Engineer: The target is heat shock protein HslJ from Marinobacter: MTEGVIRRTVLLLLFAVVTGCATGQSVPDQPLLNTYWKLVSLEEPGVTVIEGHREPHLVLHQEGQRLAGSTGCNNLSGRYQLDDDQLRFRNLVTTLMACREVMQQEALFLKALKDTVSWTVDGDVLVFRDERAAKVAEFQAVYLY

The starting minibinder is: DEVDELFEELLKKIKEDPDLRELLKENPGFDGATDVKAFKKGDIIYVFYRDKDGRKKGFRIHN

Predicted starting complex, target first:
Amino acid sequence: MTEGVIRRTVLLLLFAVVTGCATGQSVPDQPLLNTYWKLVSLEEPGVTVIEGHREPHLVLHQEGQRLAGSTGCNNLSGRYQLDDDQLRFRNLVTTLMACREVMQQEALFLKALKDTVSWTVDGDVLVFRDERAAKVAEFQAVYLY
Amino acid sequence: DEVDELFEELLKKIKEDPDLRELLKENPGFDGATDVKAFKKGDIIYVFYRDKDGRKKGFRIHN
């Protein structure tokens, strides 16, 4: 009688623990700053990556309010101004490589940064928007476990 | 496209902007650079220089 009760109690506790721990959770909102943000779309979905070049990406470093990354062709740096959900880039600087395959994509990425005035993060997805609240760029967080 | 601004005016603007000056110092070989030249074409400022080893280098500033 006592062994049956203990066994049922243990099974219920194990079942509850397994149920509570077994499901995958949605990704918690990633911090805007100090996160590696891989570009996944601009005006259209899809981003071309050239063999031998880094993928288009950026990091907004908290120290020095510094933007760093790659256009997928050129190194990218700059500064940002951040106030709550408002984000503006200044002094965007790139190196001088010519990558014929992605010239338009690079130009669109730099234009998207120039036009950015706000940001939102939902899980591992970052979106930049212009003054009309139109999406100008979308990124996905890349992190190591 | 034509050169839109004089070299000296662009260089002065670059030197007077503290944020830009710090960003440019972080570029390899720009600290101590010689033969610095700048010109504007449209919304882009092109900067050319020689590093301390005499190698030609450059970058673009996007307004």

Analyst: Every structure here, and every gain, loss or lack of change, is computed rather than measured.

Engineer: The first round makes L23K and R60Q in the binder. L23 lies against target G78 and R79, while R60 hydrogen-bonds to target T94 and T95, touches L96 and forms a salt bridge with E106.

Analyst: Predicted binding is much weaker, and no reliable pose emerges. Putting a charge at a packing position may hurt, as may losing arginine's contacts.

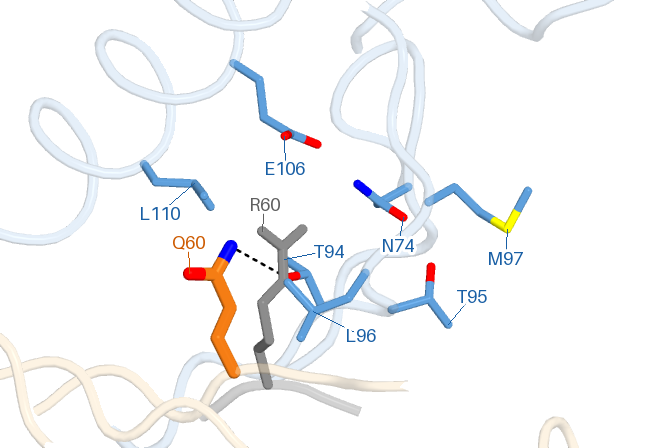
R60Q near target T94, T95, L96 and E106, with the old side chain gray, the new one orange and target residues blue. Here and below, any dashes link polar atoms that lie close in one sampled model; the discussion ignores those that don't recur across predictions.

Engineer: What about L20R, H62T and N63D? L20 touches target N91, H62 contacts target L92, V93 and T94, and N63's backbone hydrogen-bonds to target K114.

Analyst: The calculation strongly disfavors them. Without a dependable pose, the cause stays unclear.

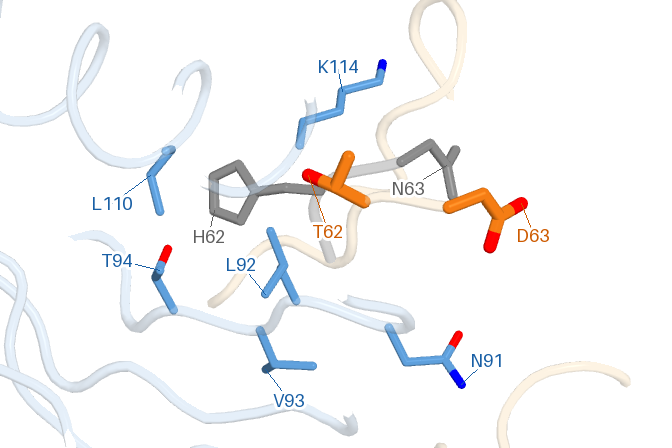
H62T and N63D near target L92, V93, T94 and K114.

Engineer: And L24F with F48L? L24, in helix 2, rests on target V93, and F48, in strand 2, on target L96.

Analyst: Predicted affinity decreases, and the binder's placement becomes uncertain. Phenylalanine may be too bulky at 24, though its effect is not isolated.

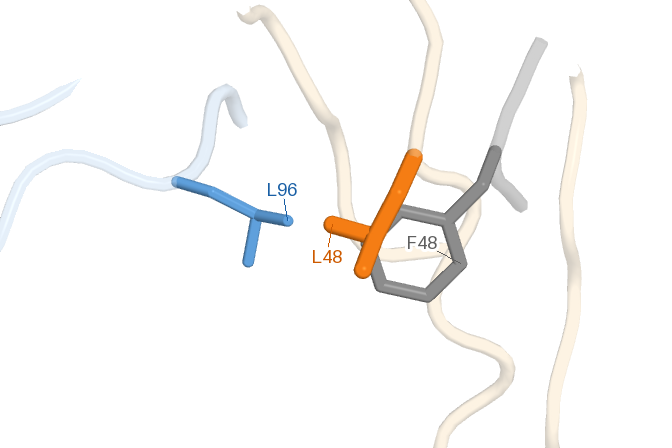
F48L beside target L96.

Engineer: Next are L23I, K25E and R60K. L23 touches target G78 and R79, K25 has no lasting contact, and R60 reaches target T94 through L96 and E106.

Analyst: Predicted binding is about the same, so the start remains the reference. I23 adds target V93, and binder E22 pairs with target R79. K60 keeps only the backbone bond to T94 and packing on L96, so gains and losses may cancel.

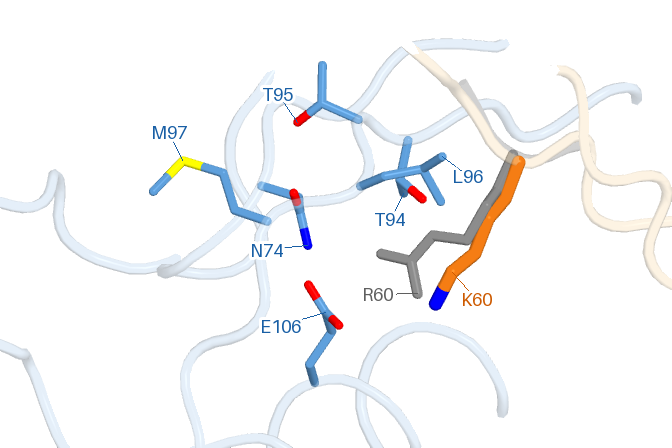
R60K near target T94, L96 and E106.

Engineer: How do D19E and D43E fare? D19 leans on target R79, and loop residue D43 grazes target K114.

Analyst: They are computed to be roughly neutral. Both glutamates keep the charge and only skim those partners. Binder E26 loses its salt bridge to target R66, and I61 its packing on target V93, suggesting neither contact is essential.

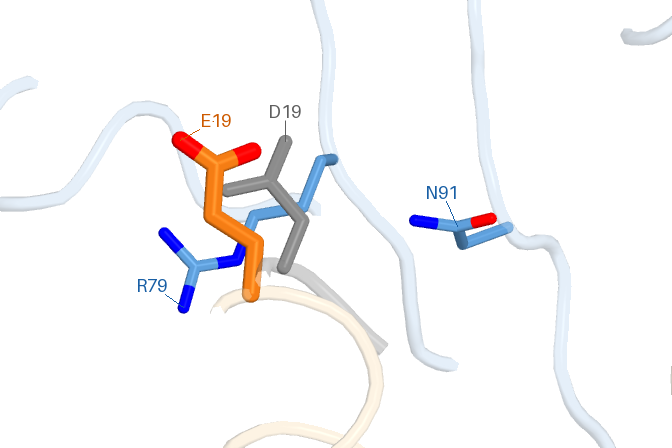
D19E near target R79 and N91.

Engineer: What about L23I and P28F in helix 2? L23 meets target G78 and R79, while P28 makes no consistent contact.

Analyst: Predicted binding is much stronger, and this becomes the reference. F28 spreads over target V93, T94 and T95, I23 adds V93, and binder N27 hydrogen-bonds to target S77, although the same E26 and I61 contacts disappear. The ring plausibly buries previously uncovered surface, but neither replacement is tested alone.

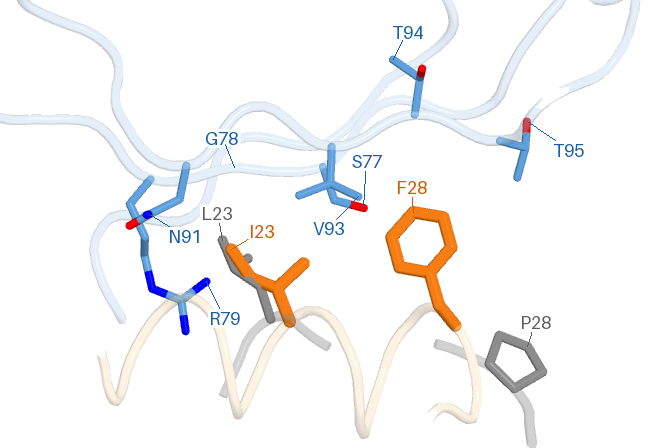
L23I and P28F near target G78, R79, V93, T94 and T95.

Engineer: Now G58A and R60K, in strand 3. G58 brushes target T94 through L96, and R60 engages that stretch plus E106.

Analyst: Predicted affinity hardly moves, so neither is kept. A58 settles against target L96. K60 retains the T94 backbone bond, L96 packing and E106 salt bridge, so arginine's extra hydrogen bonds appear dispensable.

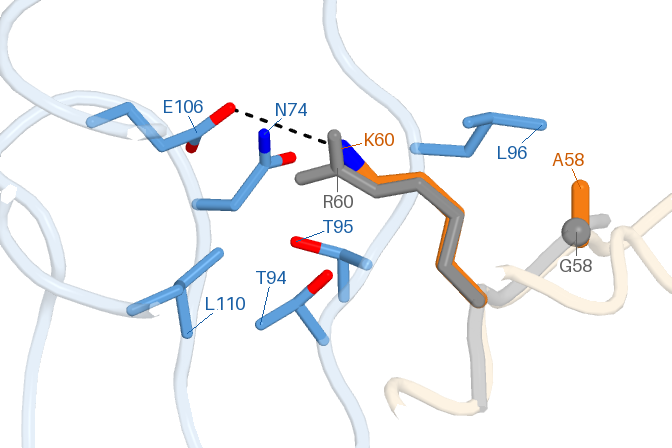
R60K and G58A near target T94, L96 and E106.

Engineer: And L24G with F48Y, where the old side chains touch target V93 and L96, respectively?

Analyst: By the model, this is far less likely to bind, and no trustworthy pose results. Glycine removes a nonpolar side chain and may loosen the helix, while tyrosine's hydroxyl may suit its surroundings poorly.

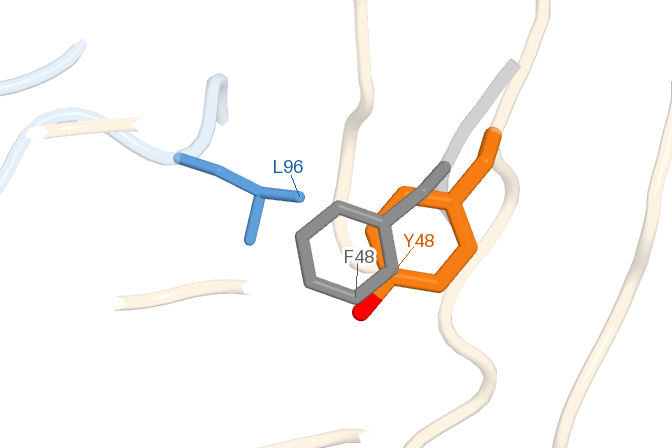
F48Y beside target L96.

Engineer: This round combines I23M, L24A and Y46H. I23 contacts target G78, R79 and V93, L24 shares V93, and Y46, in strand 2, touches target L96.

Analyst: It is computed to be highly unfavorable. M23 trades V93 for target S77 and N91, A24 loses contact, and H46 only grazes L96. Poorer coverage of the target's nonpolar V93 and L96 is a likely cause.

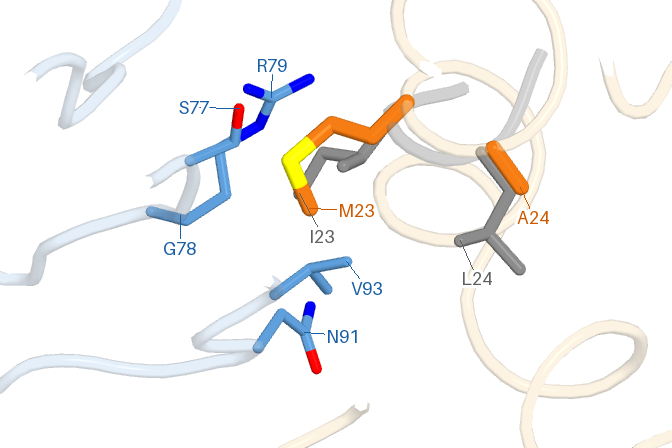
I23M and L24A near target S77, G78, R79, N91 and V93.

Engineer: What about F48Y with I61A? F48 rests on target L96, and I61 skims target L92 and V93.

Analyst: Predicted affinity decreases sharply. Both positions keep their contacts, though binder H62 slips off V93. That explains little of so large a drop; packing within the binder may suffer.

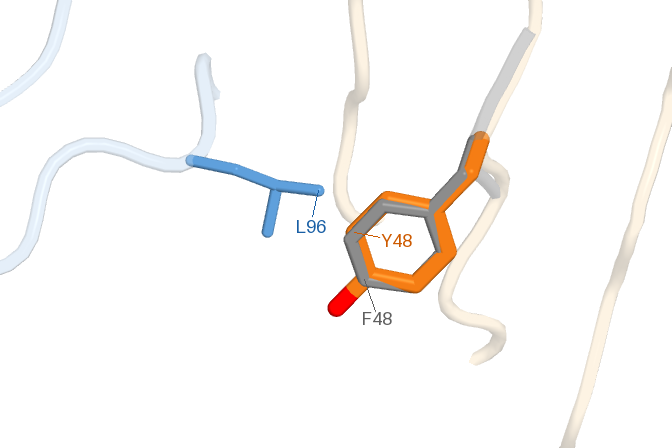
F48Y beside target L96.

Engineer: Next come E22N, F48M and I61L. E22 grazes target R79, F48 meets target L96, and I61 lightly touches target L92 and V93.

Analyst: Predicted binding is weaker. N22 and binder I23 both lose R79, and M48 scarcely reaches L96, suggesting a looser fit at both sites.

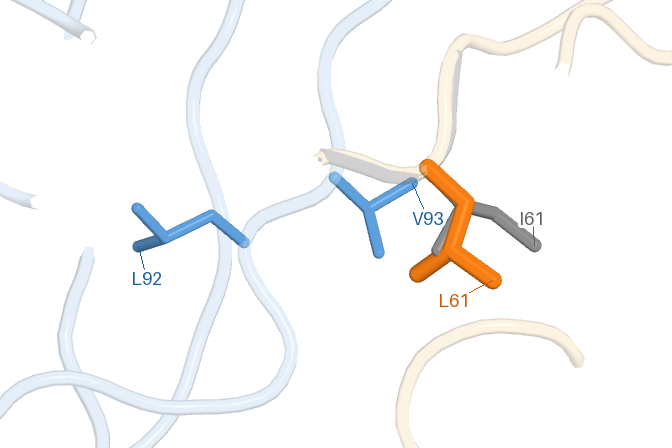
I61L near target L92 and V93.

Engineer: And D17N, R60S and N63R? Loop residues D17 and N63 hydrogen-bond to target N91 and K114, respectively, and R60 spans target T94 through L96 and E106.

Analyst: The calculation disfavors them. N17 keeps its bond, but R63 only brushes K114 and binder H62 loses target V93. S60 still bonds to T94 yet misses L96 and E106, so its shortness may contribute.

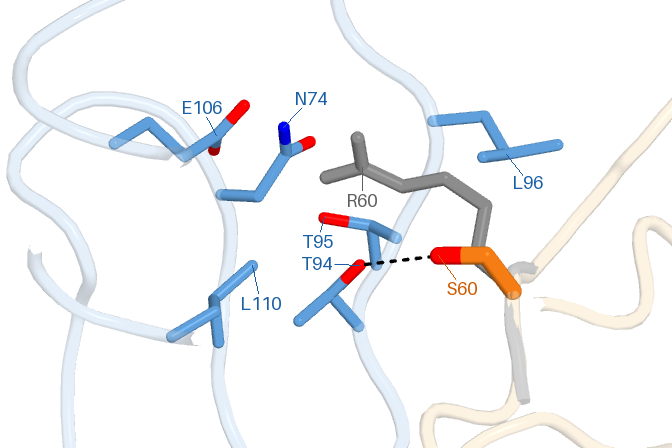
R60S near target T94, L96 and E106.

Engineer: How about I23M and F28W? I23 lies on target G78, R79 and V93, and F28 on target V93 through T95.

Analyst: This pair is less likely to bind, by the model. M23 exchanges R79 for target S77 and N91, W28 adds S77, and binder N27 loses its hydrogen bond there. The new side chains may crowd that serine.

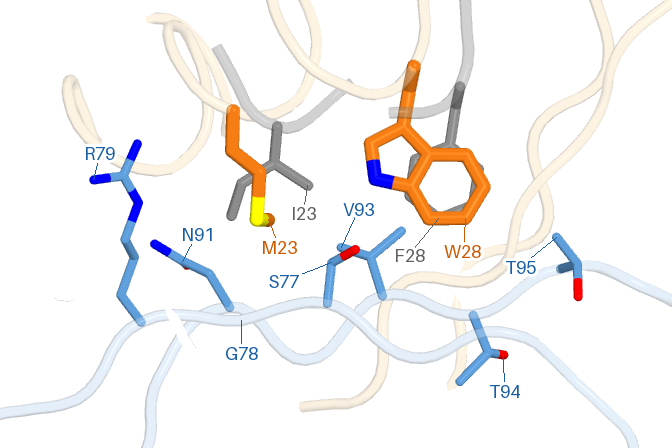
I23M and F28W near target S77, R79, N91, V93 and T95.

Engineer: Now D19E, N27D and R60K. D19 has a salt bridge to target R79, N27 bonds to target S77, and R60 contacts target T94 through L96 and E106.

Analyst: Predicted affinity increases, and all three enter the reference. E19 still touches R79, but now forms a salt bridge with target R90 and a hydrogen bond with N91. D27 keeps its bond and, with binder F28, packs against S77, while K60 holds T94, L96 and E106. Glutamate's reach and added negative charge near the target's arginines may help, though D19E and R60K each appear in earlier neutral rounds.

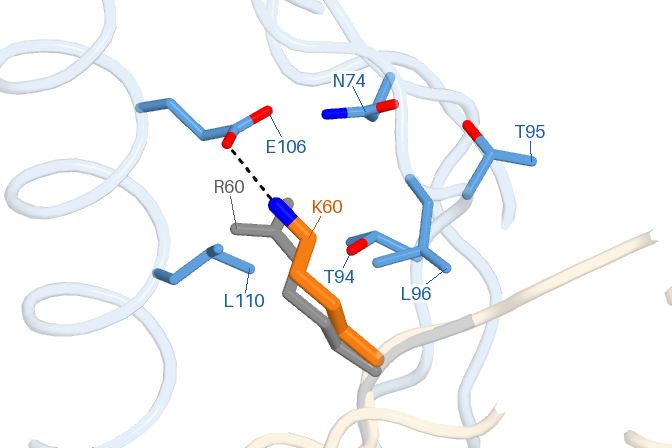
R60K near target T94, L96 and E106.

Engineer: What of L24I and F48L? L24 sits against target V93, and F48 against target L96.

Analyst: Predicted binding is essentially unchanged, and the reference stands. I24 loses steady contact and L48 only skims L96, so the contacts do not explain the tolerance. Staying nonpolar without growing may be enough here.

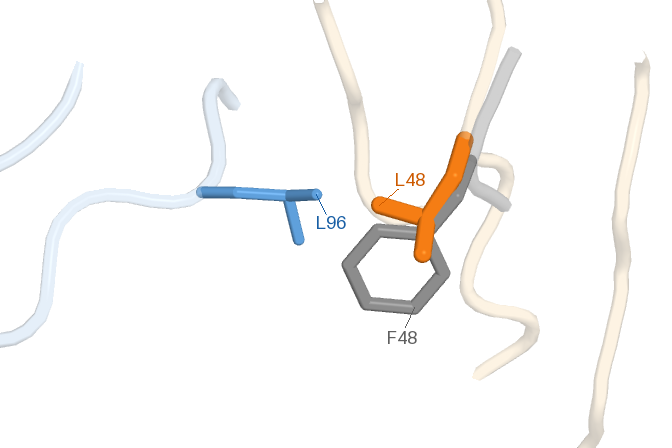
F48L beside target L96.

Engineer: And D17L with I61L? D17 hydrogen-bonds to target N91, and I61 grazes target L92 and V93.

Analyst: They are computed to be unfavorable. L61 gains packing on V93, but leucine at 17 loses the N91 bond, and binder E19 stops packing on target R90. Those losses may outweigh the gain.

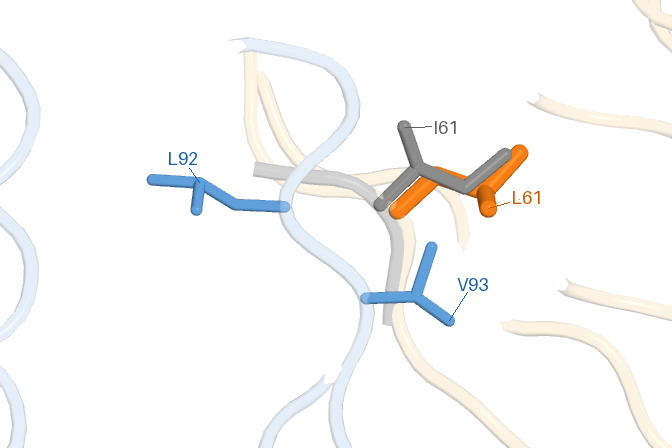
I61L near target L92 and V93.

Engineer: Next are E22K and F28H. E22 now forms a salt bridge with target R79, and F28 covers target S77 and V93 through T95.

Analyst: Predicted binding is far weaker. K22 loses contact, H28 retains only V93, and binder E19 loses target R90 and N91. Charge repulsion and a smaller, more polar ring could both contribute.

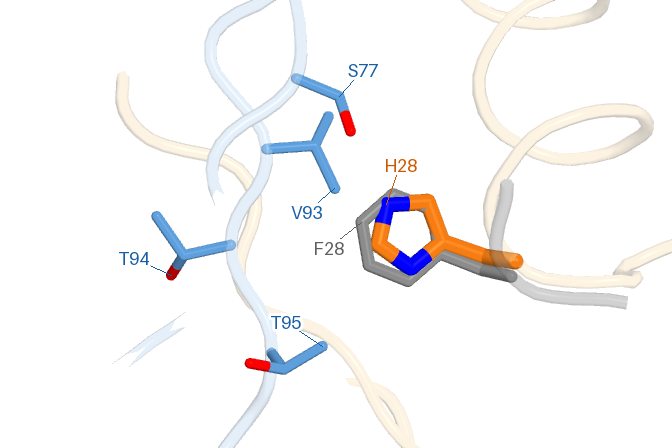
F28H near target S77, V93, T94 and T95.

Engineer: What about D27N and F28L? D27 bonds to and rests against target S77, while F28 covers that serine and target V93 through T95.

Analyst: The calculation heavily disfavors them. N27 keeps just the hydrogen bond, and L28 merely brushes V93 and T95. Since an earlier reference carries N27, losing the ring is the likelier main cause.

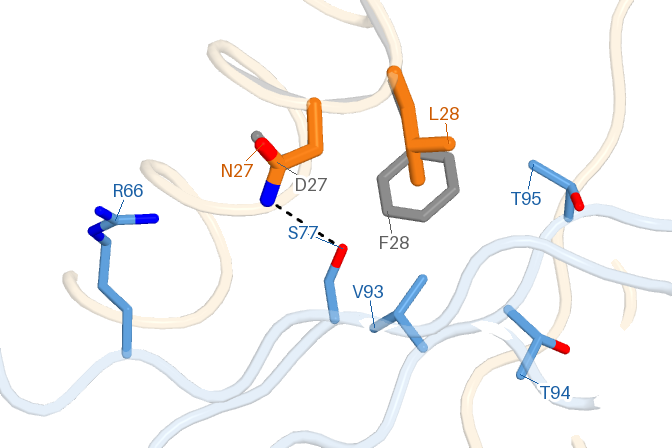
F28L and D27N near target S77, V93, T94 and T95.

Engineer: Which design is best overall?

Analyst: The one carrying D19E, L23I, N27D, P28F and R60K, with a confidently modelled interface and much stronger predicted binding than the start: DEVDELFEELLKKIKEDPELREILKEDFGFDGATDVKAFKKGDIIYVFYRDKDGRKKGFKIHN

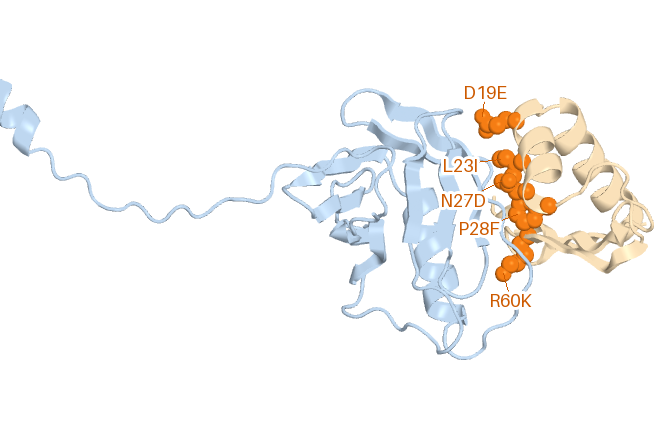
The final complex, with the target pale blue, the binder pale orange and side chains that differ from the start as orange spheres.

Engineer: What does this target want from a binder?

Analyst: The predictions favor pairing with the target's L92 to L96 stretch and covering its nonpolar side chains. Binder positions 60 and 62 supply backbone hydrogen bonds to target T94 and L92, with histidine at 62 and a long positive side chain at 60 reaching target E106. Phenylalanine at 28, isoleucine at 23, an aliphatic residue at 24 and F59 surround target V93, while Y46 and a nonpolar residue at 48 face target L96. Around these, the favored design places glutamates at 19 and 22 opposite target R90 and R79, and hydrogen-bonding residues at 17 and 27 opposite target N91 and S77.

The predictions disfavor combinations with histidine, leucine or tryptophan at 28, methionine at 23, positive charge at 20, 22 or 23, tiny or aromatic residues at 24, tyrosine at 48, glutamine or serine at 60, or alanine or leucine at 61. Because the replacements always come in groups, each single-position preference remains an inference.